# Substitutions in a nanobody against a YlxR family protein

Target, a YlxR family protein from Clostridia: MPRIKKIPKRICVGCKETKNKKEMIRIVRTPDGEVKIDITGKMSGRGAYICRSKECLQTALAGKYLERALQVELPQDLAVDLEKMILGESS

Starting nanobody, numbered sequentially along its chain: QVQLQESGGGLVQPGGSLRLSCAASGDVSRIKVMGWYRQSPGKQRELVATILSDGGTYHVYSVKGRFTISRENAKNAWYLQMNSLKPEDTGVYYCHAPLNPLRESWGQGTQVTVSS

The predicted pose of the binder on its target:
């Protein structure tokens, strides 16, 4: 019997468009209050998503959309880590 | 296409100031966000600051409080005011317009040298 899966969708906090969760980067605020990049998609906590693009990252940073979505100040190195991930994929 | 051209770089003593300018031409209405990047010798290009068309800004920790990104809408121009410059700020500074995931526009770069 074939398995039917509904593809989960989330809103990118940068461009505000709904997209497949697998096309985005998840940033999570863990129950302990730490903010981390969730590479597996399985970390516990409140999540926010951005597209894998410099435009969406820069928009989310400048608009403070990640801070609003996670209700916490971002770690100092998070923007650097996110850009490294996106640079490796786009250029 | 969007063309970007930086200016305002130069040699300055530590503690000094410079103001970089980025002029855009072409299809400038497509620029929703602009960023300043820098590349120090032997290092990868890194984000310095970014600004939304509505004025929201972000500065990386190493320049926060010393650098200010801004935009002059009437001139299709962006600026990076750099105060309290340090030798580690030395590098080539680029303005960047991420027009979509597959296309982006970079200027040619302007050299900033902070040396005693």
């Amino acid at each position: 019997m074939p398995r039917i899966k509904k593809i989960p969708k989330r809103i990118c906090v940068g461009c505000k468009e709904t997209k497949n969760k697998k096309e985005m980067i998840r940033i999570v605020r863990t129950p302990d209050g730490e903010v981390k990049i969730d590479i597996t998609g399985k970390m516990s906590g409140r999540g926010a998503y951005i597209c894998r693009s410099k435009e969406c990252l820069q928009t989310a940073l400048a608009g403070k959309y990640l801070e609003r979505a996670l209700q916490v100040e971002l770690p100092q190195d998070l923007a650097v880590d996110l850009e490294k991930m996106i640079l490796g994929e786009s250029s | 296409q969007v063309q970007l051209q930086e200016s305002g770089g130069g040699l300055v003593q530590p503690g000094g100031s410079l103001r970089l300018s980025c002029a855009a031409s072409g299809d400038v209405s497509r620029i929703k966000v602009m960023g300043w990047y820098r590349q120090s010798p032997g290092k990868q290009r890194e984000l310095v600051a970014t600004i939304l068309s509505d004025g929201g800004t972000y500065h990386v920790y190493s320049v926060k409080g010393r650098f200010t990104i801004s935009r002059e809408n009437a001139k299709n121009a962006w600026y990076l005011q750099m105060n309290s410059l340090k030798p580690e700020d030395t590098g080539v500074y680029y303005c960047h317009a991420p027009l979509n995931p597959l296309r982006e526009s970079w200027g040619q770069g302007t050299q900033v040298t902070v040396s005693s």

Every structure and every change in binding was computed, not measured.

Step 1. With H96Q, in CDR3, the binder was predicted to bind the target more avidly. Histidine had rested against target K54 and hydrogen-bonded to target Q58. Glutamine kept only the hydrogen bond, while binder E104 now packed against K54, perhaps given room by the loss of the ring. The substitution was carried forward.

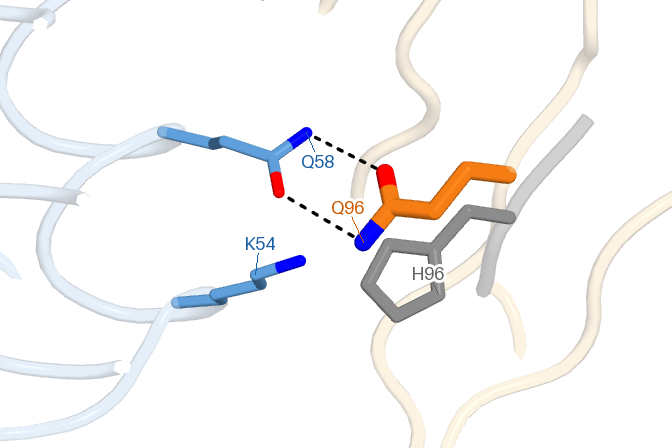
H96Q beside target K54 and Q58, with the old side chain gray, the new one orange and target residues blue. Only one of the repeated predictions is pictured each time, with dashes for its possible hydrogen bonds; the text goes by what most predictions agree on, which may be fewer bonds.

Step 2. Under T57P, in CDR2, the computed affinity moved downward. The backbone of T57 had hydrogen-bonded to target K64 and to the backbone of target A62, whereas proline merely grazed A62. Proline has no amide hydrogen and restricts backbone geometry, which probably spoiled this pairing. Threonine stayed.

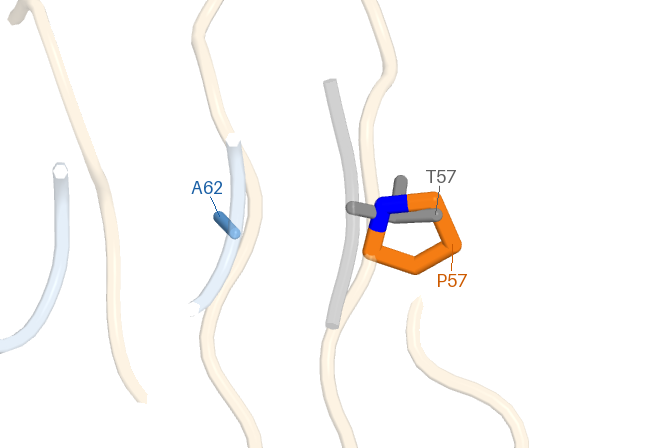
T57P beside target A62.

Step 3. G35Y, in CDR1, made the nanobody a far looser predicted binder than the running best. Glycine had scarcely reached target Q58. Tyrosine packed against target E55 and hydrogen-bonded to T59, but the binder shifted, losing the packing of its V33 and the bond from its Y37 to target E83. The ring apparently did not fit the original arrangement, and it was discarded.

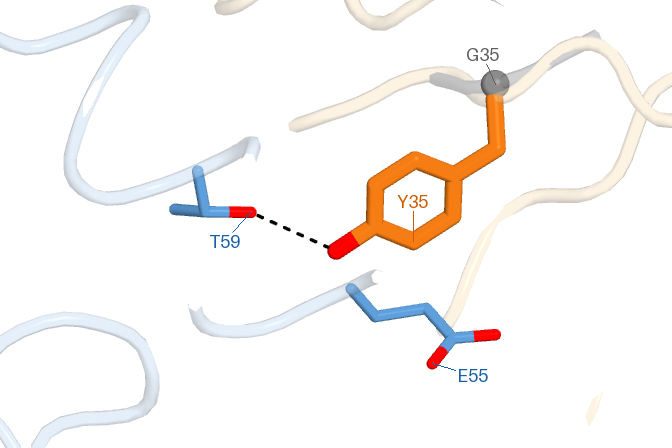
G35Y with target E55 and T59, the old binder overlaid on the new pose.

Step 4. With V33L in CDR1 and L52G and Y58R in CDR2, the binder was expected to bind far less avidly. V33 had lain against target E55 and Q58, L52 against target T59 and A62, and Y58 against target L61, A62 and A79. The variant could not be placed reliably, and no single substitution could be blamed. None was kept.

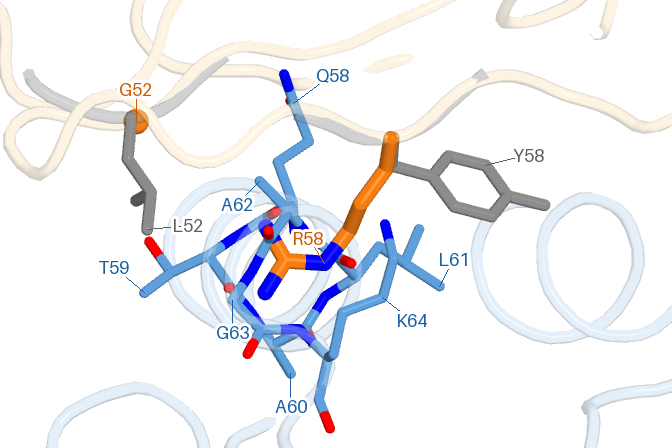
Y58R and L52G, overlaid on the earlier pose, with target residues Q58 through K64.

Step 5. Under Y58T alone, the predicted affinity fell steeply, and no dependable binding mode emerged. Threonine was probably too short to cover the nonpolar patch of target L61, A62 and A79 as the aromatic ring had. The running best kept its tyrosine.

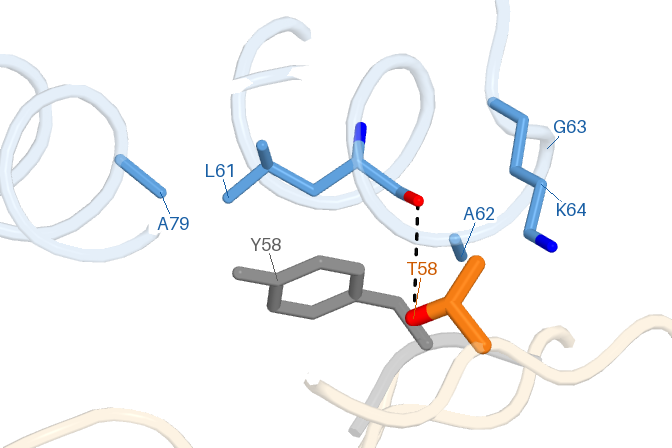
Y58T with target residues L61 through K64 and A79.

Step 6. G35R gave a far looser binder than the running best in the prediction. Glycine had sat just within reach of target Q58, and with arginine the complex became uncertain. Together with the tyrosine result, this suggested that the position had little room for a large side chain. Glycine remained.

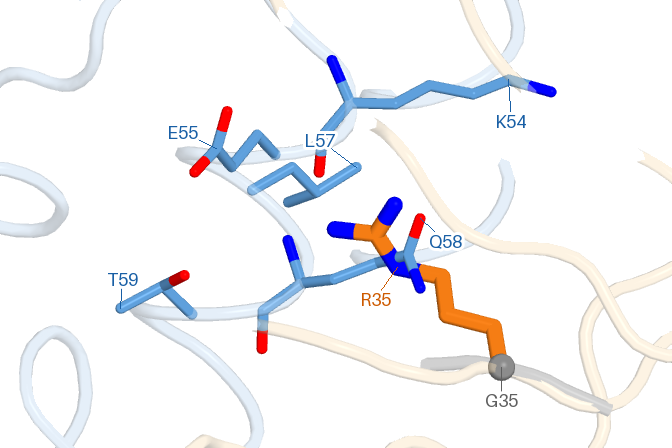
G35R, overlaid on the earlier pose, with target K54, E55, L57, Q58 and T59.

Step 7. With V33N, the modelled binder held the target much less avidly. Asparagine traded valine's packing against target E55 and Q58 for a hydrogen bond to target T59, and binder P98 and P101 lost their contacts with target K54 and S53, respectively. The polar bond seemed a poor replacement for close nonpolar packing, and valine was retained.

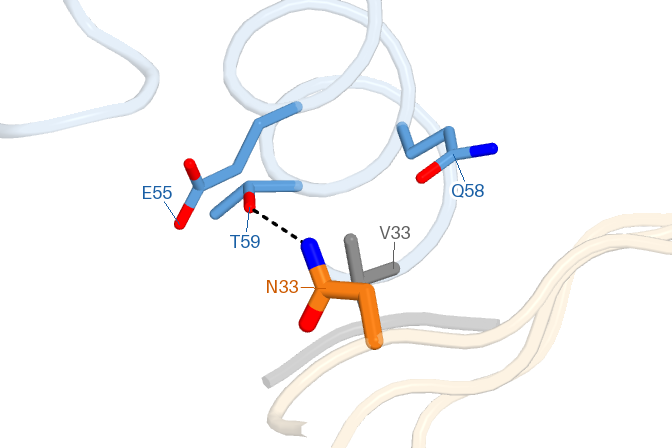
V33N with target E55, Q58 and T59.

Step 8. Under T50F, in CDR2, the computed affinity dropped sharply. Threonine had both hydrogen-bonded to target Q58 and packed against it, while the variant had no trustworthy placement. Phenylalanine removed the hydroxyl and probably crowded the site as well. It was not adopted.

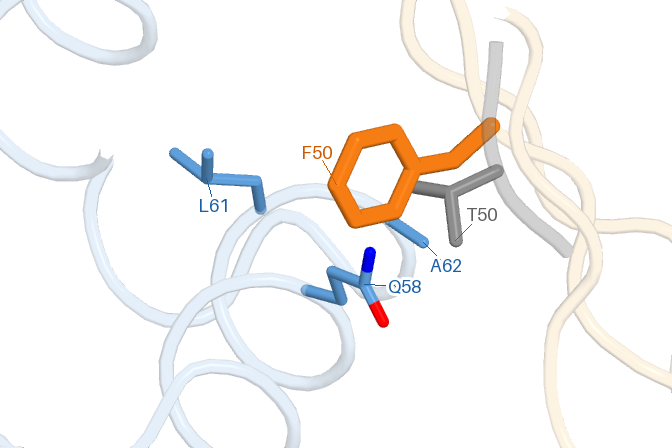
T50F with target Q58, L61 and A62.

Step 9. P101H, in CDR3, made the nanobody a tighter predicted binder than the running best. Proline had leaned only on target S53. Histidine nestled against target C15, C51, S53 and C56 and hydrogen-bonded to K19 and E55. Its flat, polar ring apparently suited this mixed surface, outweighing the contacts lost between binder Y58 and target A62 and between binder P98 and target K54. The variant became the running best.

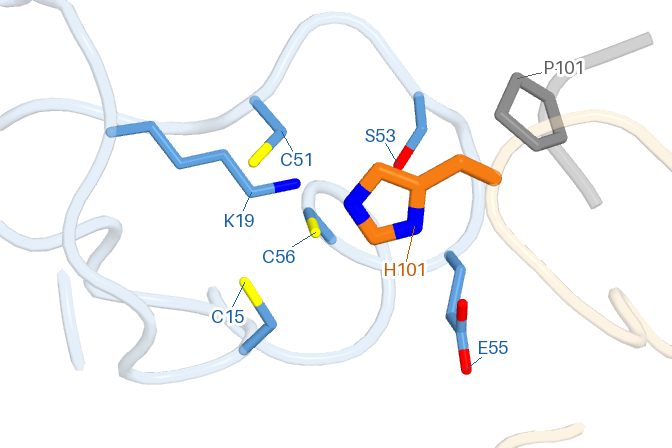
P101H with target C15, K19, C51, S53, E55 and C56.

Step 10. With V33R, T57F and Y58I, the binder was predicted to bind far less avidly. The original residues had supplied packing against target E55 and Q58, backbone bonds to target A62 and K64, and cover for target L61 and A79. No reliable complex was obtained to show which of these survived, and all three substitutions were dropped.

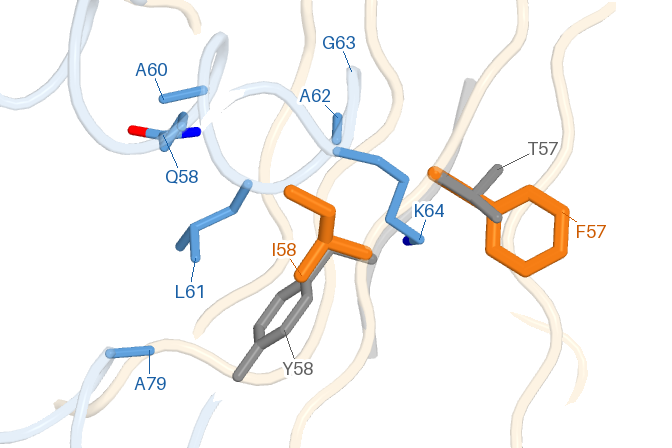
Y58I and T57F, overlaid on the earlier pose, with target Q58, A60 through K64, and A79.

Step 11. Under R103E, in CDR3, the modelled affinity hardly moved. Neither arginine nor glutamate made a lasting contact with the target, which probably explained why a charge reversal was tolerated. The running best was unchanged.

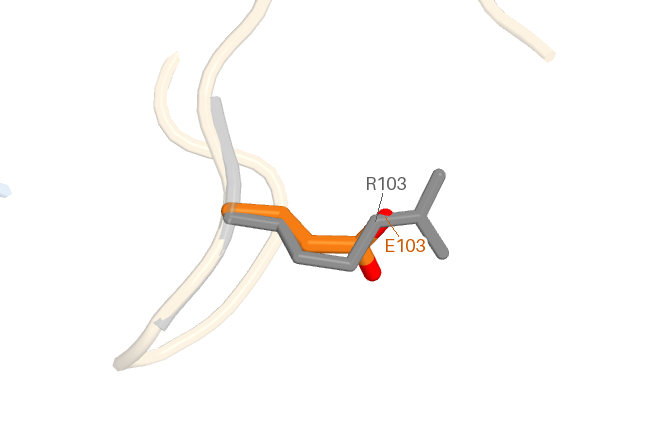
R103E, with no target residue near enough to draw.

Step 12. G56N and T57P in CDR2, together with Q96H, yielded a far looser binder than the running best, as computed. Position 56 only brushed target A62 before and after. Proline again removed the backbone bonds to target A62 and K64, while histidine returned to target K54 and kept the bond to Q58. The costs of proline and of reversing step 1 may have added up, although a share for G56N could not be excluded. The set was discarded.

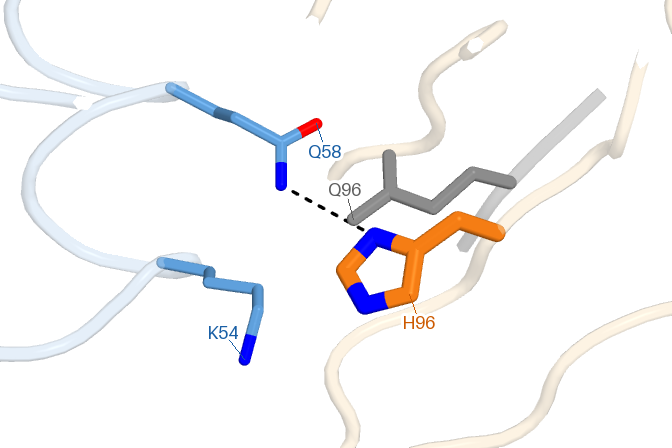
Q96H beside target K54 and Q58.

Step 13. With L102K, in CDR3, the binder was expected to bind much as before. Neither side chain engaged the target steadily, so the added charge presumably had no partner. Binder Y58 regained contact with target A62 without evident benefit, and leucine stayed.

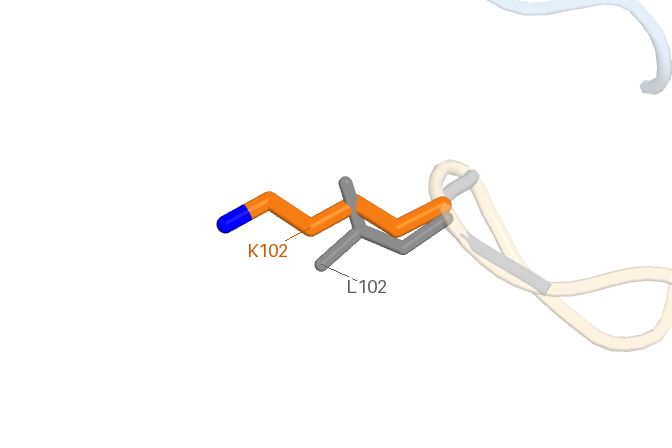
L102K, with no target residue within drawing range.

Step 14. Under E104Q, in CDR3, the predicted affinity stayed about level. Glutamine still packed against target K54 but could not form the salt bridge. Elsewhere, binder Y37 left target E83 and packed against Q58, binder T57 lost its bond to target K64, and binder Q44 met target E89. The salt bridge was either worth little or offset by the new packing. Glutamate was retained.

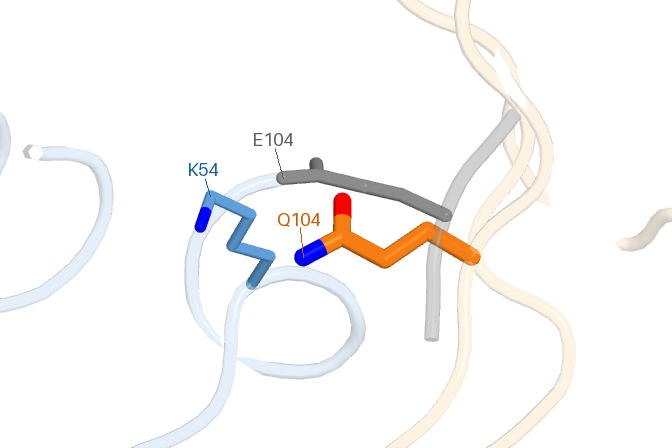
E104Q beside target K54.

Step 15. T50V left the modelled binder looser than the running best. Valine, nearly threonine's shape, packed against target Q58 and A62 but could not hydrogen-bond to Q58. Since phenylalanine had also lacked a hydroxyl, that bond appeared to matter more than added nonpolar contact. Threonine stayed.

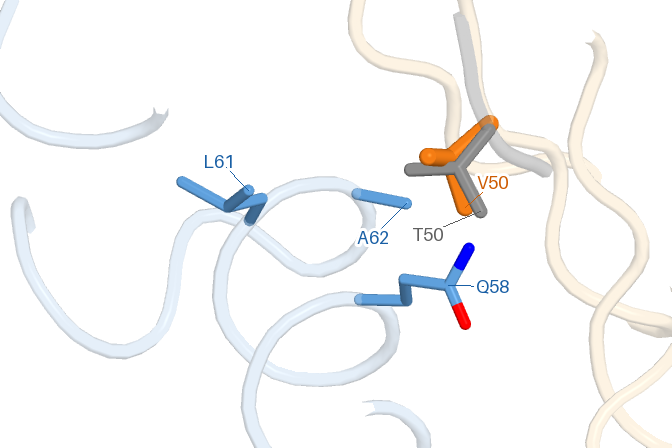
T50V with target Q58, L61 and A62.

Step 16. With Y58R alone, the binder was computed to bind much less avidly. Tyrosine had covered target L61 and A79, whereas arginine lay against L61 and A62 and formed a salt bridge with target E83. Meanwhile binder Y37 lost its hold on E83, and binder V33 parted from target Q58. The new charge pair apparently could not replace the ring, and the substitution was rejected.

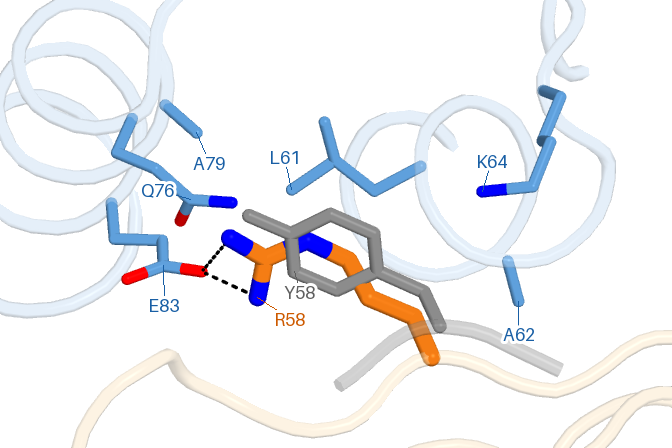
Y58R with target L61, A62, K64, Q76, A79 and E83.

Step 17. Under M34Y in CDR1, combined with L52S and Y58W, the predicted affinity moved upward. Position 34 only skimmed target Q58 in either form, and serine gave up most of leucine's contact with target T59 and A62. Tryptophan kept the packing against target L61 and A79. Binder L47 and P98 now pressed against target Q58, and binder H101 gained a backbone hydrogen bond to target S53. A broader ring and a smaller neighbour may have let the binder settle closer, but no substitution was tested alone. All three were kept.

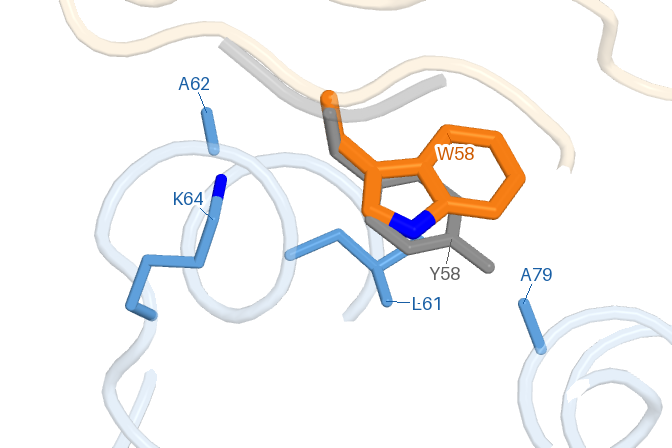
Y58W with target L61, A62, K64 and A79.

The best design overall carried M34Y, L52S, Y58W, H96Q and P101H. It was predicted to bind far better than the starting nanobody, through a confidently modelled interface.

Final sequence: QVQLQESGGGLVQPGGSLRLSCAASGDVSRIKVYGWYRQSPGKQRELVATISSDGGTWHVYSVKGRFTISRENAKNAWYLQMNSLKPEDTGVYYCQAPLNHLRESWGQGTQVTVSS

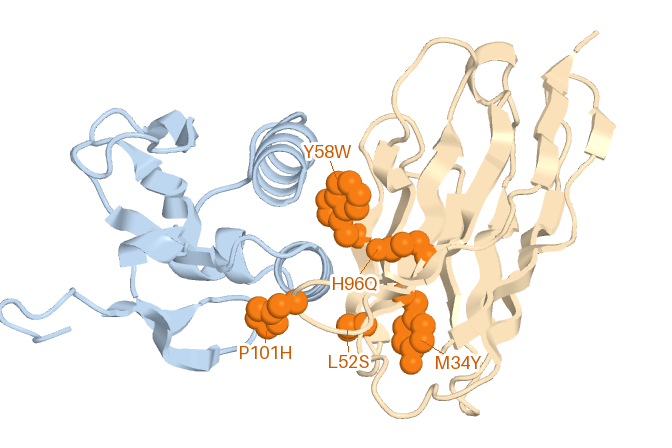
The whole final complex, with the target pale blue, the binder pale orange and the side chains that differ from the start as orange spheres.

The predictions favored a binder that surrounded target Q58, with hydrogen bonds from a small hydroxyl side chain at binder position 50 and a glutamine at 96, and nonpolar packing from binder V33, L47 and P98. They also favored a large aromatic residue at binder position 58 over target L61 and A79, a histidine at 101 against target C15, C51, S53 and C56, and a backbone at 57 free to bond with target A62 and K64. The charge changes tried at binder positions 102 to 104 made little difference. The binder substitutions that the predictions disfavored were bulky residues at 35, proline at 57, asparagine at 33, loss of the hydroxyl at 50, and a short or positively charged side chain at 58.